Antibody swaps against a BrnT family toxin

The binder covered a strand and a nearby helix, with their adjoining loops, on a BrnT family toxin from Actinomycetota. The strand offered exposed backbone and acidic side chains, while the helix was rich in lysine and arginine.

The target sequence was: MEIHSSALKHGVAVEDIEHAVRNAMVTDELDDDLRLYVGATRSASLLEVIVVVRGGKRSELAIHAKPMRKKYRRLLAGG

The starting antibody Fv, numbered sequentially along each chain, was: VH: EVQLVESGGGLIQPGGSLRLSCVVSGFTFSLSGMSWIRQAPGKGLEWVSVIASNLRTFYADSVKGRFTISRDSSQNTLYLQMNSLRAEDTAVYYCARGQNYFRAWGQGTLVTVSS VL: DIQMTQSPSPLSASVGDRVTITCQASQDVGDSLNWYQQKPGKAPKLLIHDTTSLHAGVPSRFSGSGSGTDFTFTISSLQPEDIATYYCQQDFSDTLTFGGGTKVEIK

Co-folded model of the target and the binder:
Amino acid sequence: MEIHSSALKHGVAVEDIEHAVRNAMVTDELDDDLRLYVGATRSASLLEVIVVVRGGKRSELAIHAKPMRKKYRRLLAGG
Amino acid sequence: EVQLVESGGGLIQPGGSLRLSCVVSGFTFSLSGMSWIRQAPGKGLEWVSVIASNLRTFYADSVKGRFTISRDSSQNTLYLQMNSLRAEDTAVYYCARGQNYFRAWGQGTLVTVSS
Amino acid sequence: DIQMTQSPSPLSASVGDRVTITCQASQDVGDSLNWYQQKPGKAPKLLIHDTTSLHAGVPSRFSGSGSGTDFTFTISSLQPEDIATYYCQQDFSDTLTFGGGTKVEIK
């Protein structure tokens, strides 16, 4: 997975973005070949990561990463 | 092209049961949240249920305990099992792609609950 | 549940008018507010998500603003094809709720 510079603007480390996507707890298919991943950093804080999933070129590209908003909390474990 | 096609609506007596189906294509179903939204004739939109990509389910209070959302990813099909139907469940039921906001909608299927 | 109150309803305007619809939440929903269009006899369509983000293919005459409890949806220049009912919807809480809708008519 490649990391675009736009994904770093909230101060999230590359290794934490990769960890959150690899260990995603919930996903969603968005518009225009975008995918949402919600997952934990290496220190267990929660991230939203937006990834471009492109045909023709198989590389995923993370374009956005920030602390998870409260609206995704209900989708996580804790039943 | 994203497509969602609902079926299974019809006329049913109060206390009866129906199962709605929604066949989908054009996106990765197993990675997507899916929802049911309903609209009573001449009325506004009401969210009914969601199944998240991690298979967790949520229900509006008005249907909790009576309705069950489920999915079969091998058939690209979303279901809504509706039990103990009441007159106030009469509505067009829409299948929608999304777990928070609804990016694509089917045409809807009409459920009428009447004696 | 979070109550969503829309105004005005209904609304009558002329082609080319600026149309403004407001949506008020009964509690703070941050930026977790979405807007939909429903034309007569059709399924709803997403216009705006997360208060300000236009959904793909939505014309730029549509815009959204606000935060917390007070939100505004604007059509900068009303077109004949914009005859529809418009709904706000919050996705902040565990239970998702819609506003009552605003029917926009061309006079």
């Amino acid at each position: 997975m490649e990391i675009h510079s736009s994904a770093l603007k909230h101060g999230v480390a590359v290794e934490d973005i990769e960890h959150a996507v690899r260990n995603a707890m919930v996903t969603d298919e968005l518009d225009d070949d975008l995918r949402l991943y919600v997952g934990a950093t290496r220190s267990a804080s929660l991230l939203e990561v937006i990834v471009v999933v492109r045909g023709g070129k198989r590389s995923e590209l993370a374009i956005h990463a920030k602390p998870m908003r409260k609206k995704y909390r209900r989708l996580l474990a804790g039943g | 092209e994203v497509q969602l096609v609902e079926s299974g609506g019809g006329l049913i007596q109060p206390g009866g049961s129906l199962r709605l189906s929604c066949v989908v294509s054009g996106f990765t179903f197993s990675l997507s949240g899916m929802s049911w939204i309903r609209q009573a004739p001449g009325k506004g939109l009401e969210w009914v249920s969601v199944i998240a990509s991690n298979l967790r389910t949520f229900y509006a209070d008005s249907v909790k305990g009576r309705f069950t959302i489920s999915r079969d990813s091998s058939q690209n099909t979303l279901y809504l099992q509706m039990n103990s139907l009441r007159a106030e469940d009469t509505a067009v039921y829409y299948c929608a792609r999304g777990q928070n906001y609804f990016r694509a909608w089917g045409q809807g299927t009409l459920v009428t609950v009447s004696s | 549940d979070i109550q969503m109150t829309q105004s005005p309803s209904p609304l009558s305007a002329s082609v080319g008018d600026r149309v403004t619809i407001t949506c008020q939440a009964s509690q703070d929903v941050g930026d977790s507010l979405n807007w939909y269009q429903q034309k007569p006899g059709k399924a709803p369509k997403l216009l705006i998500h997360d208060t300000t983000s236009l959904h793909a293919g939505v014309p730029s005459r549509f815009s959204g603003s606000g935060s917390g409890t007070d939100f505004t949806f604007t059509i900068s220049s009303l077109q004949p094809e914009d005859i529809a009912t418009y709904y706000c919807q919050q996705d902040f809480s565990d239970t998702l709720t819609f506003g009552g809708g605003t029917k926009v008519e061309i006079k």

Structures and outcomes alike were computed, with each swap's effect inferred from a modelled interface rather than measured. Each variant was built on the best design so far, the working design, and compared with it.

The first variant was heavy T28I, in CDR-H1, where threonine lay against target E29. Predicted affinity was essentially unchanged, and the swap was dropped. Isoleucine rested on the same glutamate, suggesting that the hydroxyl had mattered little.

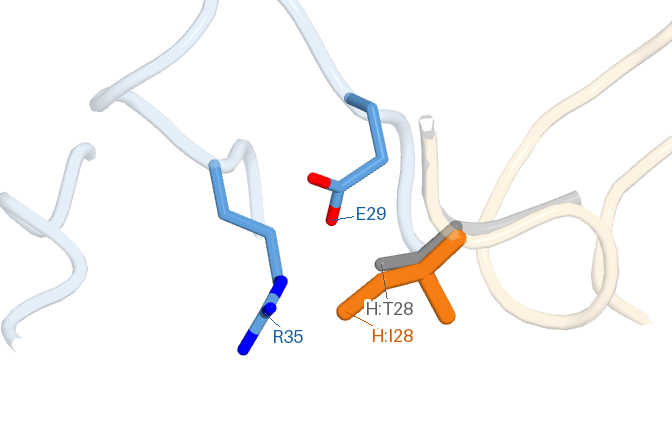
Heavy T28I is shown with target E29 and R35, the old side chain in gray, the new one in orange and the target in blue. The close-ups each come from a single predicted structure, whose polar contacts are dashed; the text counts only contacts that most of the models share.

Heavy Y101K came with light S32G/D50I. Heavy Y101 had grazed target L30 and light S32 had grazed target K71, while light D50 formed salt bridges with target R69 and K71. The calculation strongly disfavored this variant. No reliable binding geometry emerged, so new contacts could not be read. Removing an acid from beside two basic residues was a plausible cause, but the swaps could not be separated.

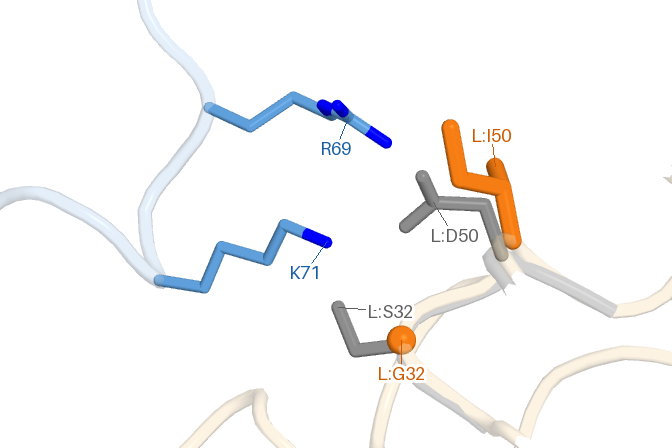
Light S32G/D50I is shown with target R69 and K71, the variant laid onto the earlier design's pose.

Heavy N54G removed a CDR-H2 side chain that hydrogen-bonded to the backbone of target M25 and L75. It was predicted to weaken binding and was discarded. Glycine made no lasting contact, so the cost probably came from losing an amide that linked the target's strand and helix.

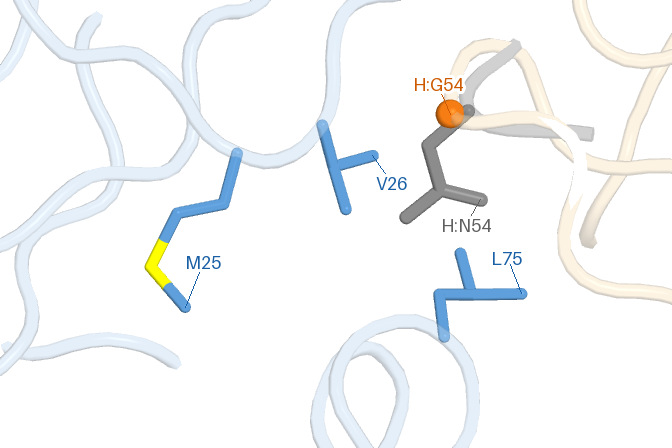
Heavy N54G is shown with target M25, V26 and L75.

In CDR-L3, light F92L replaced a ring that leaned on target K70. The swap was expected to help and entered the working design. Leucine touched both K70 and K71 in this model. Lysine has a hydrocarbon stem below its charged tip, and a smaller, branched side chain may have fitted those stems better.

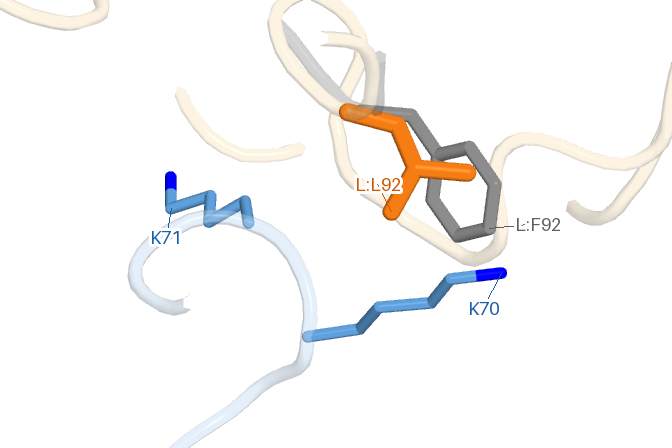
Light F92L is shown with target K70 and K71.

Heavy L31R/S32I was combined with light D94N. Heavy L31 had bonded through its backbone to target T27 and D28 and touched R35. Heavy S32 had skimmed target D28 and E29, and light D94 lay against target R74.

Predicted affinity was higher, and all three swaps were kept. Heavy R31 retained the backbone bonds and spread over target T27, E29 and R35, despite sharing the charge of R35. Heavy I32 settled on E29, and light N94 stayed on R74, joined by light L96. Broader packing may have outweighed the hydrogen bonds lost at heavy G33 and S53, though this variant alone could not assign credit.

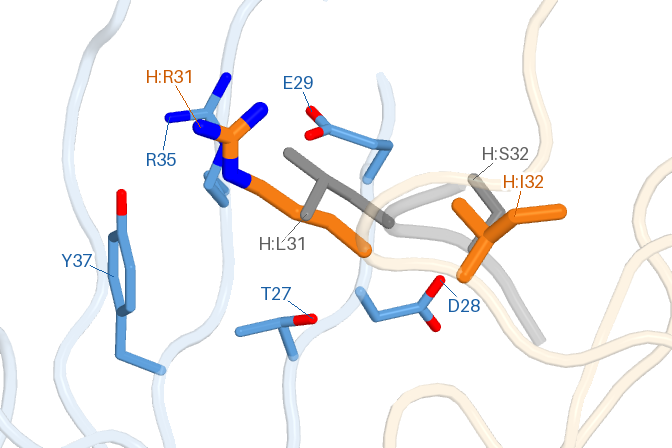
Heavy L31R/S32I is shown with target T27, D28, E29, R35 and Y37.

Light L54K changed a CDR-L2 residue with no regular target contact. The calculation was indifferent, and leucine stayed. Lysine also failed to reach the target, which probably explained the tolerance, although heavy R56 lost a backbone bond to target L76.

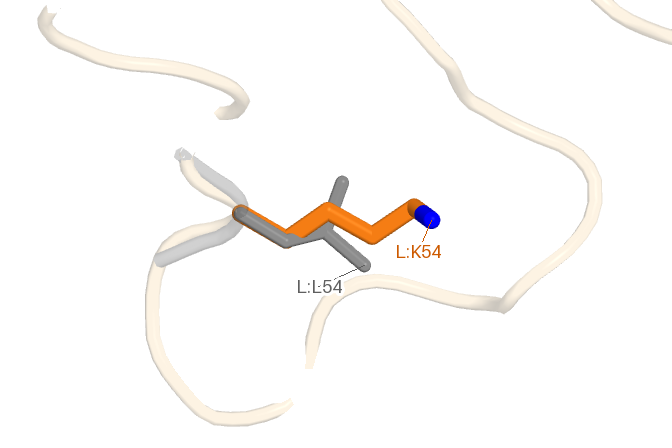
Light L54K is shown with no target residue close enough to draw.

Heavy Q99A shortened a CDR-H3 residue whose side chain hydrogen-bonded to the backbone of target T27. The glutamine also touched target L75 and bonded through its own backbone to R74. This swap was expected to hurt and was set aside. Alanine kept the helix contacts but lost the T27 bond, suggesting that the long amide was useful for reaching the strand.

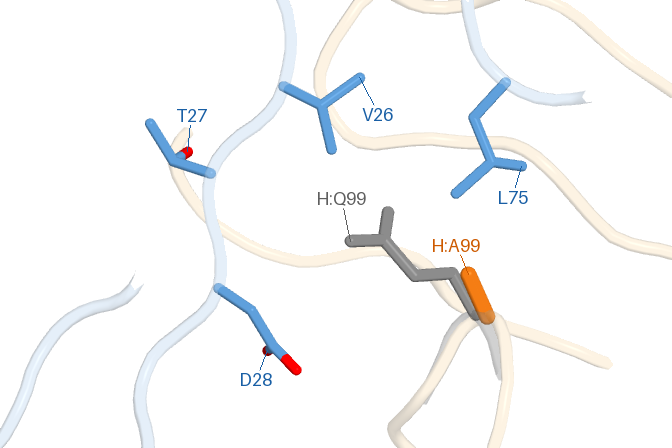
Heavy Q99A is shown with target V26, T27, D28 and L75.

Heavy A52V enlarged a CDR-H2 residue that just brushed target L75. Predicted affinity fell sharply, so alanine remained. Valine found no stable contact, while heavy R31 and Q99 each lost an interaction with target T27. The branched side chain may have crowded its neighbors and shifted the loops.

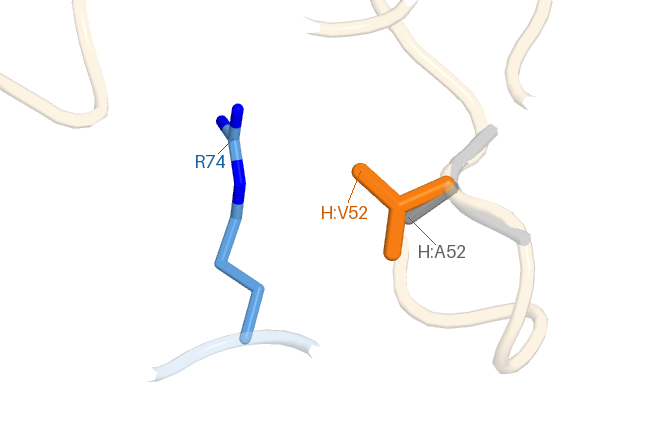
Heavy A52V is shown with target R74, the old binder laid onto the new pose.

Heavy F58V removed an aromatic ring that lay across target R74, L75 and G79. It was predicted to strengthen binding and was carried forward. Valine only grazed R74, but heavy A52 now sat against L75. Less bulk may have let CDR-H2 seat more closely on the helix, even though position 58 itself touched less.

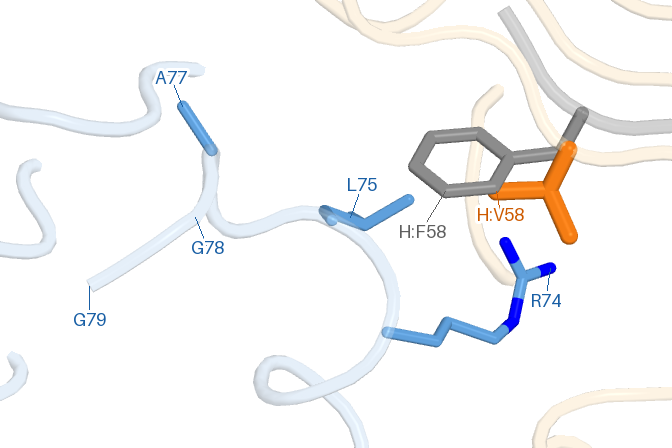
Heavy F58V is shown with target R74, L75, A77, G78 and G79.

Heavy R31L restored the starting leucine in place of the arginine spanning target T27, E29 and R35. The calculation disfavored the reversal, and arginine stayed. Leucine preserved the backbone bonds and touched E29 and R35, but did not rest on T27. This isolated one of the earlier grouped swaps and suggested that arginine's reach, or its charge near the acidic strand, outweighed repulsion from R35.

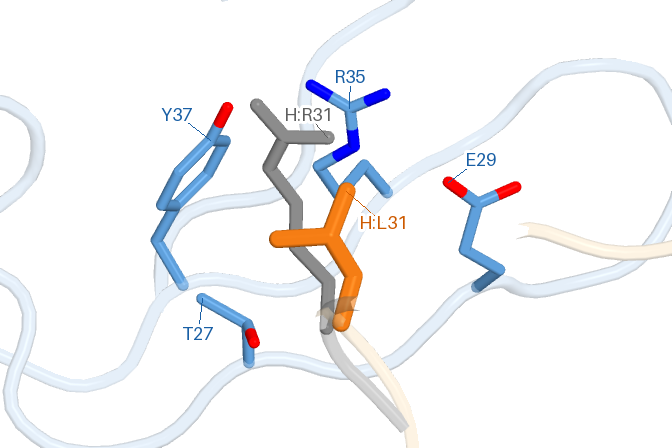
Heavy R31L is shown with target T27, E29, R35 and Y37.

Heavy R103N replaced a CDR-H3 arginine that lay on target L30 and formed a salt bridge with target D31. It was predicted to weaken binding greatly and was rejected. Asparagine still hydrogen-bonded to that aspartate but left L30, and heavy Q99 lost its bond to target T27. Several contacts appeared elsewhere, yet they apparently could not replace a long, positive side chain here.

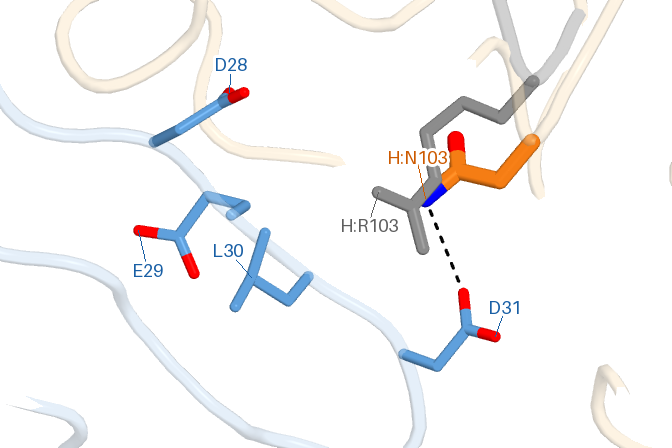
Heavy R103N is shown with target D28, E29, L30 and D31.

Heavy R31E was tried with light S32E/L92F. Heavy R31 had covered target T27, E29 and R35, light S32 had only glanced off target K71, and light L92 rested on target K70. Predicted affinity was much lower, and none of the swaps was kept.

Heavy E31 retained only the backbone bond to T27, and light F92 scarcely reached K71. Light E32 formed salt bridges with target R69 and K71, but light D31 lost its own to R69. Placing an acid beside the acidic strand may have hurt, although two of these swaps undid changes already favored singly, leaving the blame uncertain.

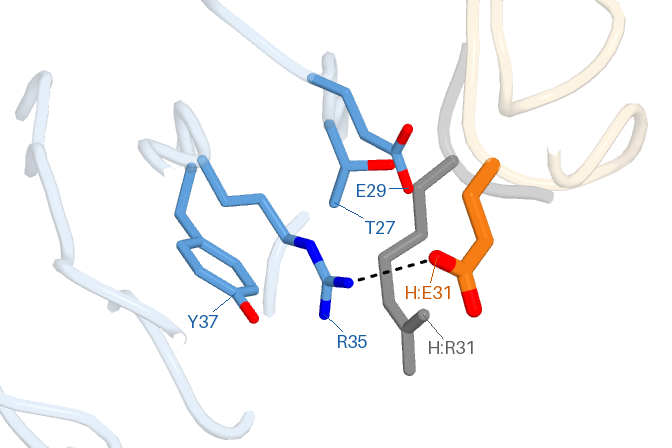
Heavy R31E is shown with target T27, E29, R35 and Y37.

Another variant joined heavy R31Y/N54H with light D50N. These positions had supplied, respectively, the packing over target T27, E29 and R35, the bonds to the backbone of M25 and L75, and the salt bridges to R69 and K71. The combination was expected to hurt badly and was dropped.

Tyrosine reproduced arginine's packing. Histidine bonded to the backbone of target A24 and touched M25, but let go of L75. Light N50 made only faint contact, and light D31 also lost its bridge to R69. The missing salt bridges and the broken link to L75 were both plausible causes.

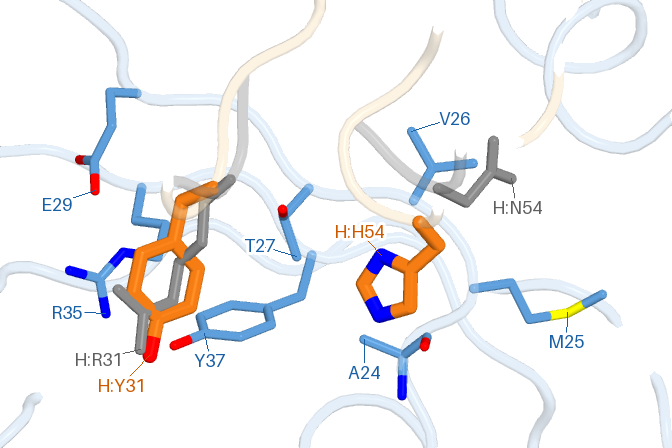
Heavy R31Y/N54H is shown with target A24, M25, V26, T27, E29, R35 and Y37.

Heavy R97I replaced a CDR-H3 arginine that hydrogen-bonded to the backbone of target E29. The swap was disfavored by the calculation and left behind. Isoleucine cannot donate that bond and made no persistent contact. Heavy R103 also moved from target L30 and D31 to D28, so R97 may have helped to position it.

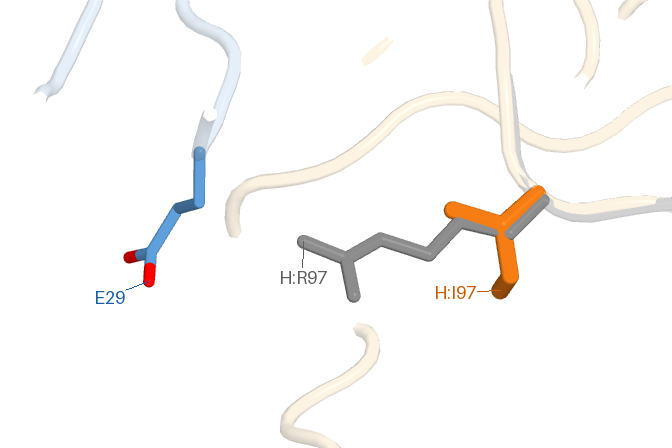
Heavy R97I is shown with target E29.

Heavy S30D altered a CDR-H1 serine at the fringe of target E29. Predicted binding hardly moved, and serine was retained. Aspartate stayed clear of the target, which probably spared it a charge penalty. Heavy R31 gained a salt bridge to E29 without any net benefit.

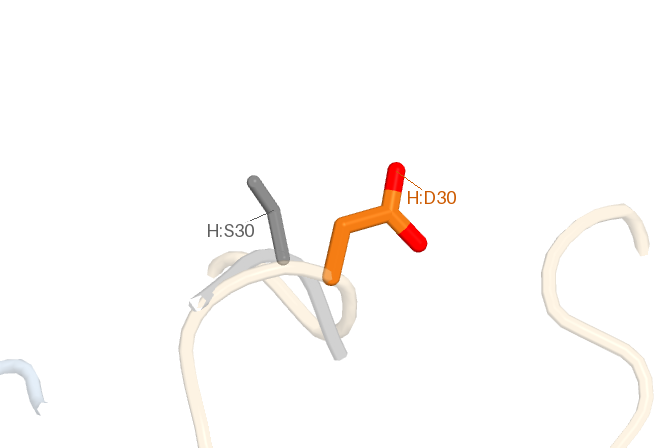
Heavy S30D is shown with no target residue close enough to draw.

Light D50Q put a neutral amide in place of the CDR-L2 acid paired with target R69 and K71. It was predicted to weaken binding severely, so aspartate stayed. Glutamine managed only a hydrogen bond to R69. Light D31 lost its bridge to R69, and light H55 its bond to target D31. As a lone swap, this supported the idea that lost charge had contributed to both earlier results involving light D50.

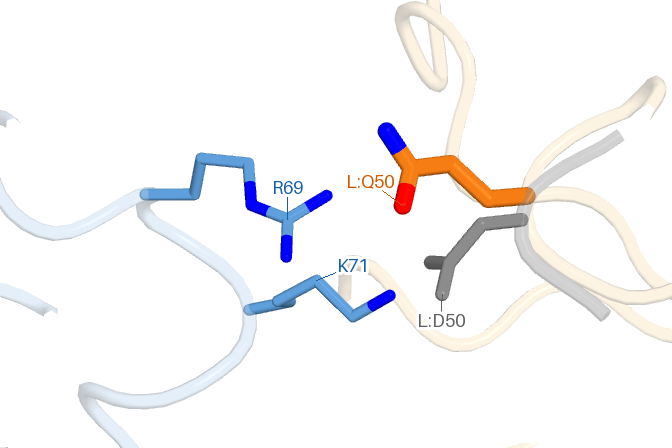
Light D50Q is shown with target R69 and K71.

Heavy N54Y introduced a large ring where asparagine bonded to the backbone of target M25 and L75. Predicted affinity was lower, and the working design stood. Tyrosine lay against target A24, M25 and T27 but made neither bond, and heavy R56 lost its bond to target L76. Like glycine and histidine, it failed to link strand and helix, which seemed to matter more than added packing.

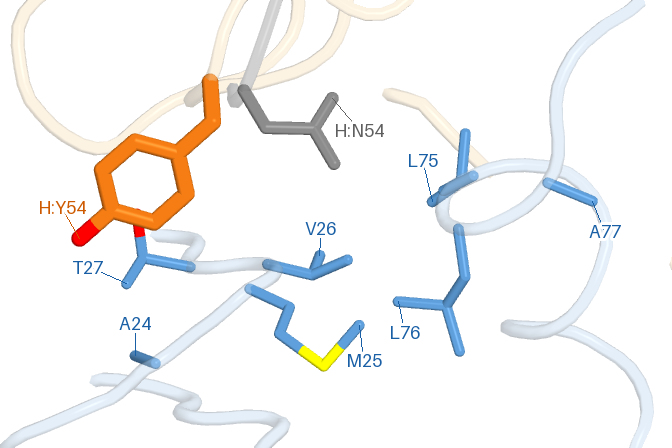
Heavy N54Y is shown with target A24, M25, V26, T27, L75, L76 and A77.

Heavy S53V/Q99V/R103Q changed three polar residues facing the strand. Heavy S53 had hydrogen-bonded to both the side chain and backbone of target T27, heavy Q99 to that same backbone, and heavy R103 had held target L30 and D31. The calculation weighed heavily against this variant, and it was discarded.

Neither valine could bond to T27, though heavy V99 kept its helix contacts. Heavy Q103 bonded to the backbone of target E29 instead of pairing with D31. These losses echoed the single swaps at heavy 99 and 103, but the share owed to S53V remained unknown.

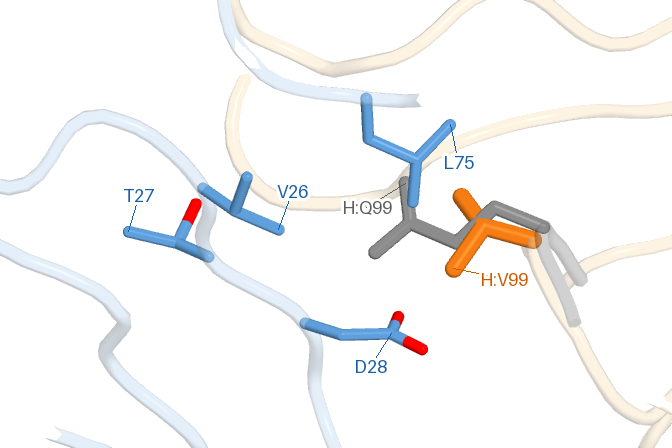
Heavy Q99V is shown with target V26, T27, D28 and L75.

The best design overall carried heavy L31R/S32I/F58V and light F92L/D94N. Its predicted binding was far stronger than that of the starting design, and its interface was modelled with confidence.

Its sequence was: VH: EVQLVESGGGLIQPGGSLRLSCVVSGFTFSRIGMSWIRQAPGKGLEWVSVIASNLRTVYADSVKGRFTISRDSSQNTLYLQMNSLRAEDTAVYYCARGQNYFRAWGQGTLVTVSS VL: DIQMTQSPSPLSASVGDRVTITCQASQDVGDSLNWYQQKPGKAPKLLIHDTTSLHAGVPSRFSGSGSGTDFTFTISSLQPEDIATYYCQQDLSNTLTFGGGTKVEIK

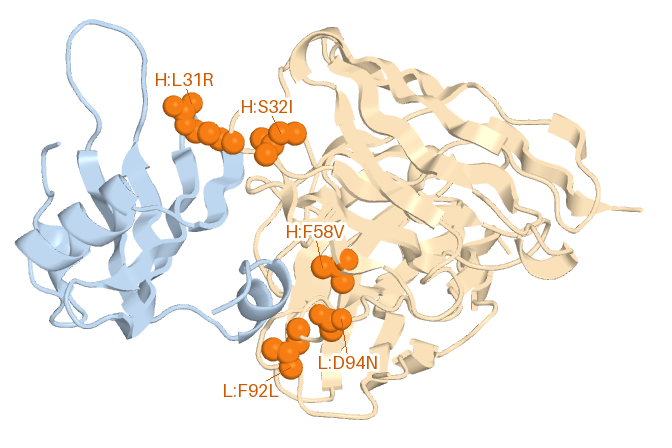
The final complex is shown with the target in pale blue, the binder in pale orange and the side chains that differ from the start as orange spheres.

The predictions favored a binder that met each charged patch with the opposite charge: aspartate at light 50 for target R69 and K71, and arginine at heavy 103 for target D31. Neutral amides were poor substitutes at both. Light D31 and D91 also paired with the basic patch, but were never varied.

Along the target backbone, the predictions favored hydrogen-bond donors of the right length: heavy N54 for M25 and L75, heavy Q99 for T27, and heavy R97 for E29. Heavy S53 also bonded to T27, though it was never tested alone. For packing, they preferred arginine at heavy 31 across the strand and leucine at light 92 against target K70, with compact residues near target L75, namely alanine at heavy 52 and valine at heavy 58.

The swaps tried at heavy 28, heavy 30 and light 54 made little predicted difference. The changes to avoid were removing the anchoring charges, trading bonds to the target backbone for hydrophobic contact, and adding bulk at heavy 52.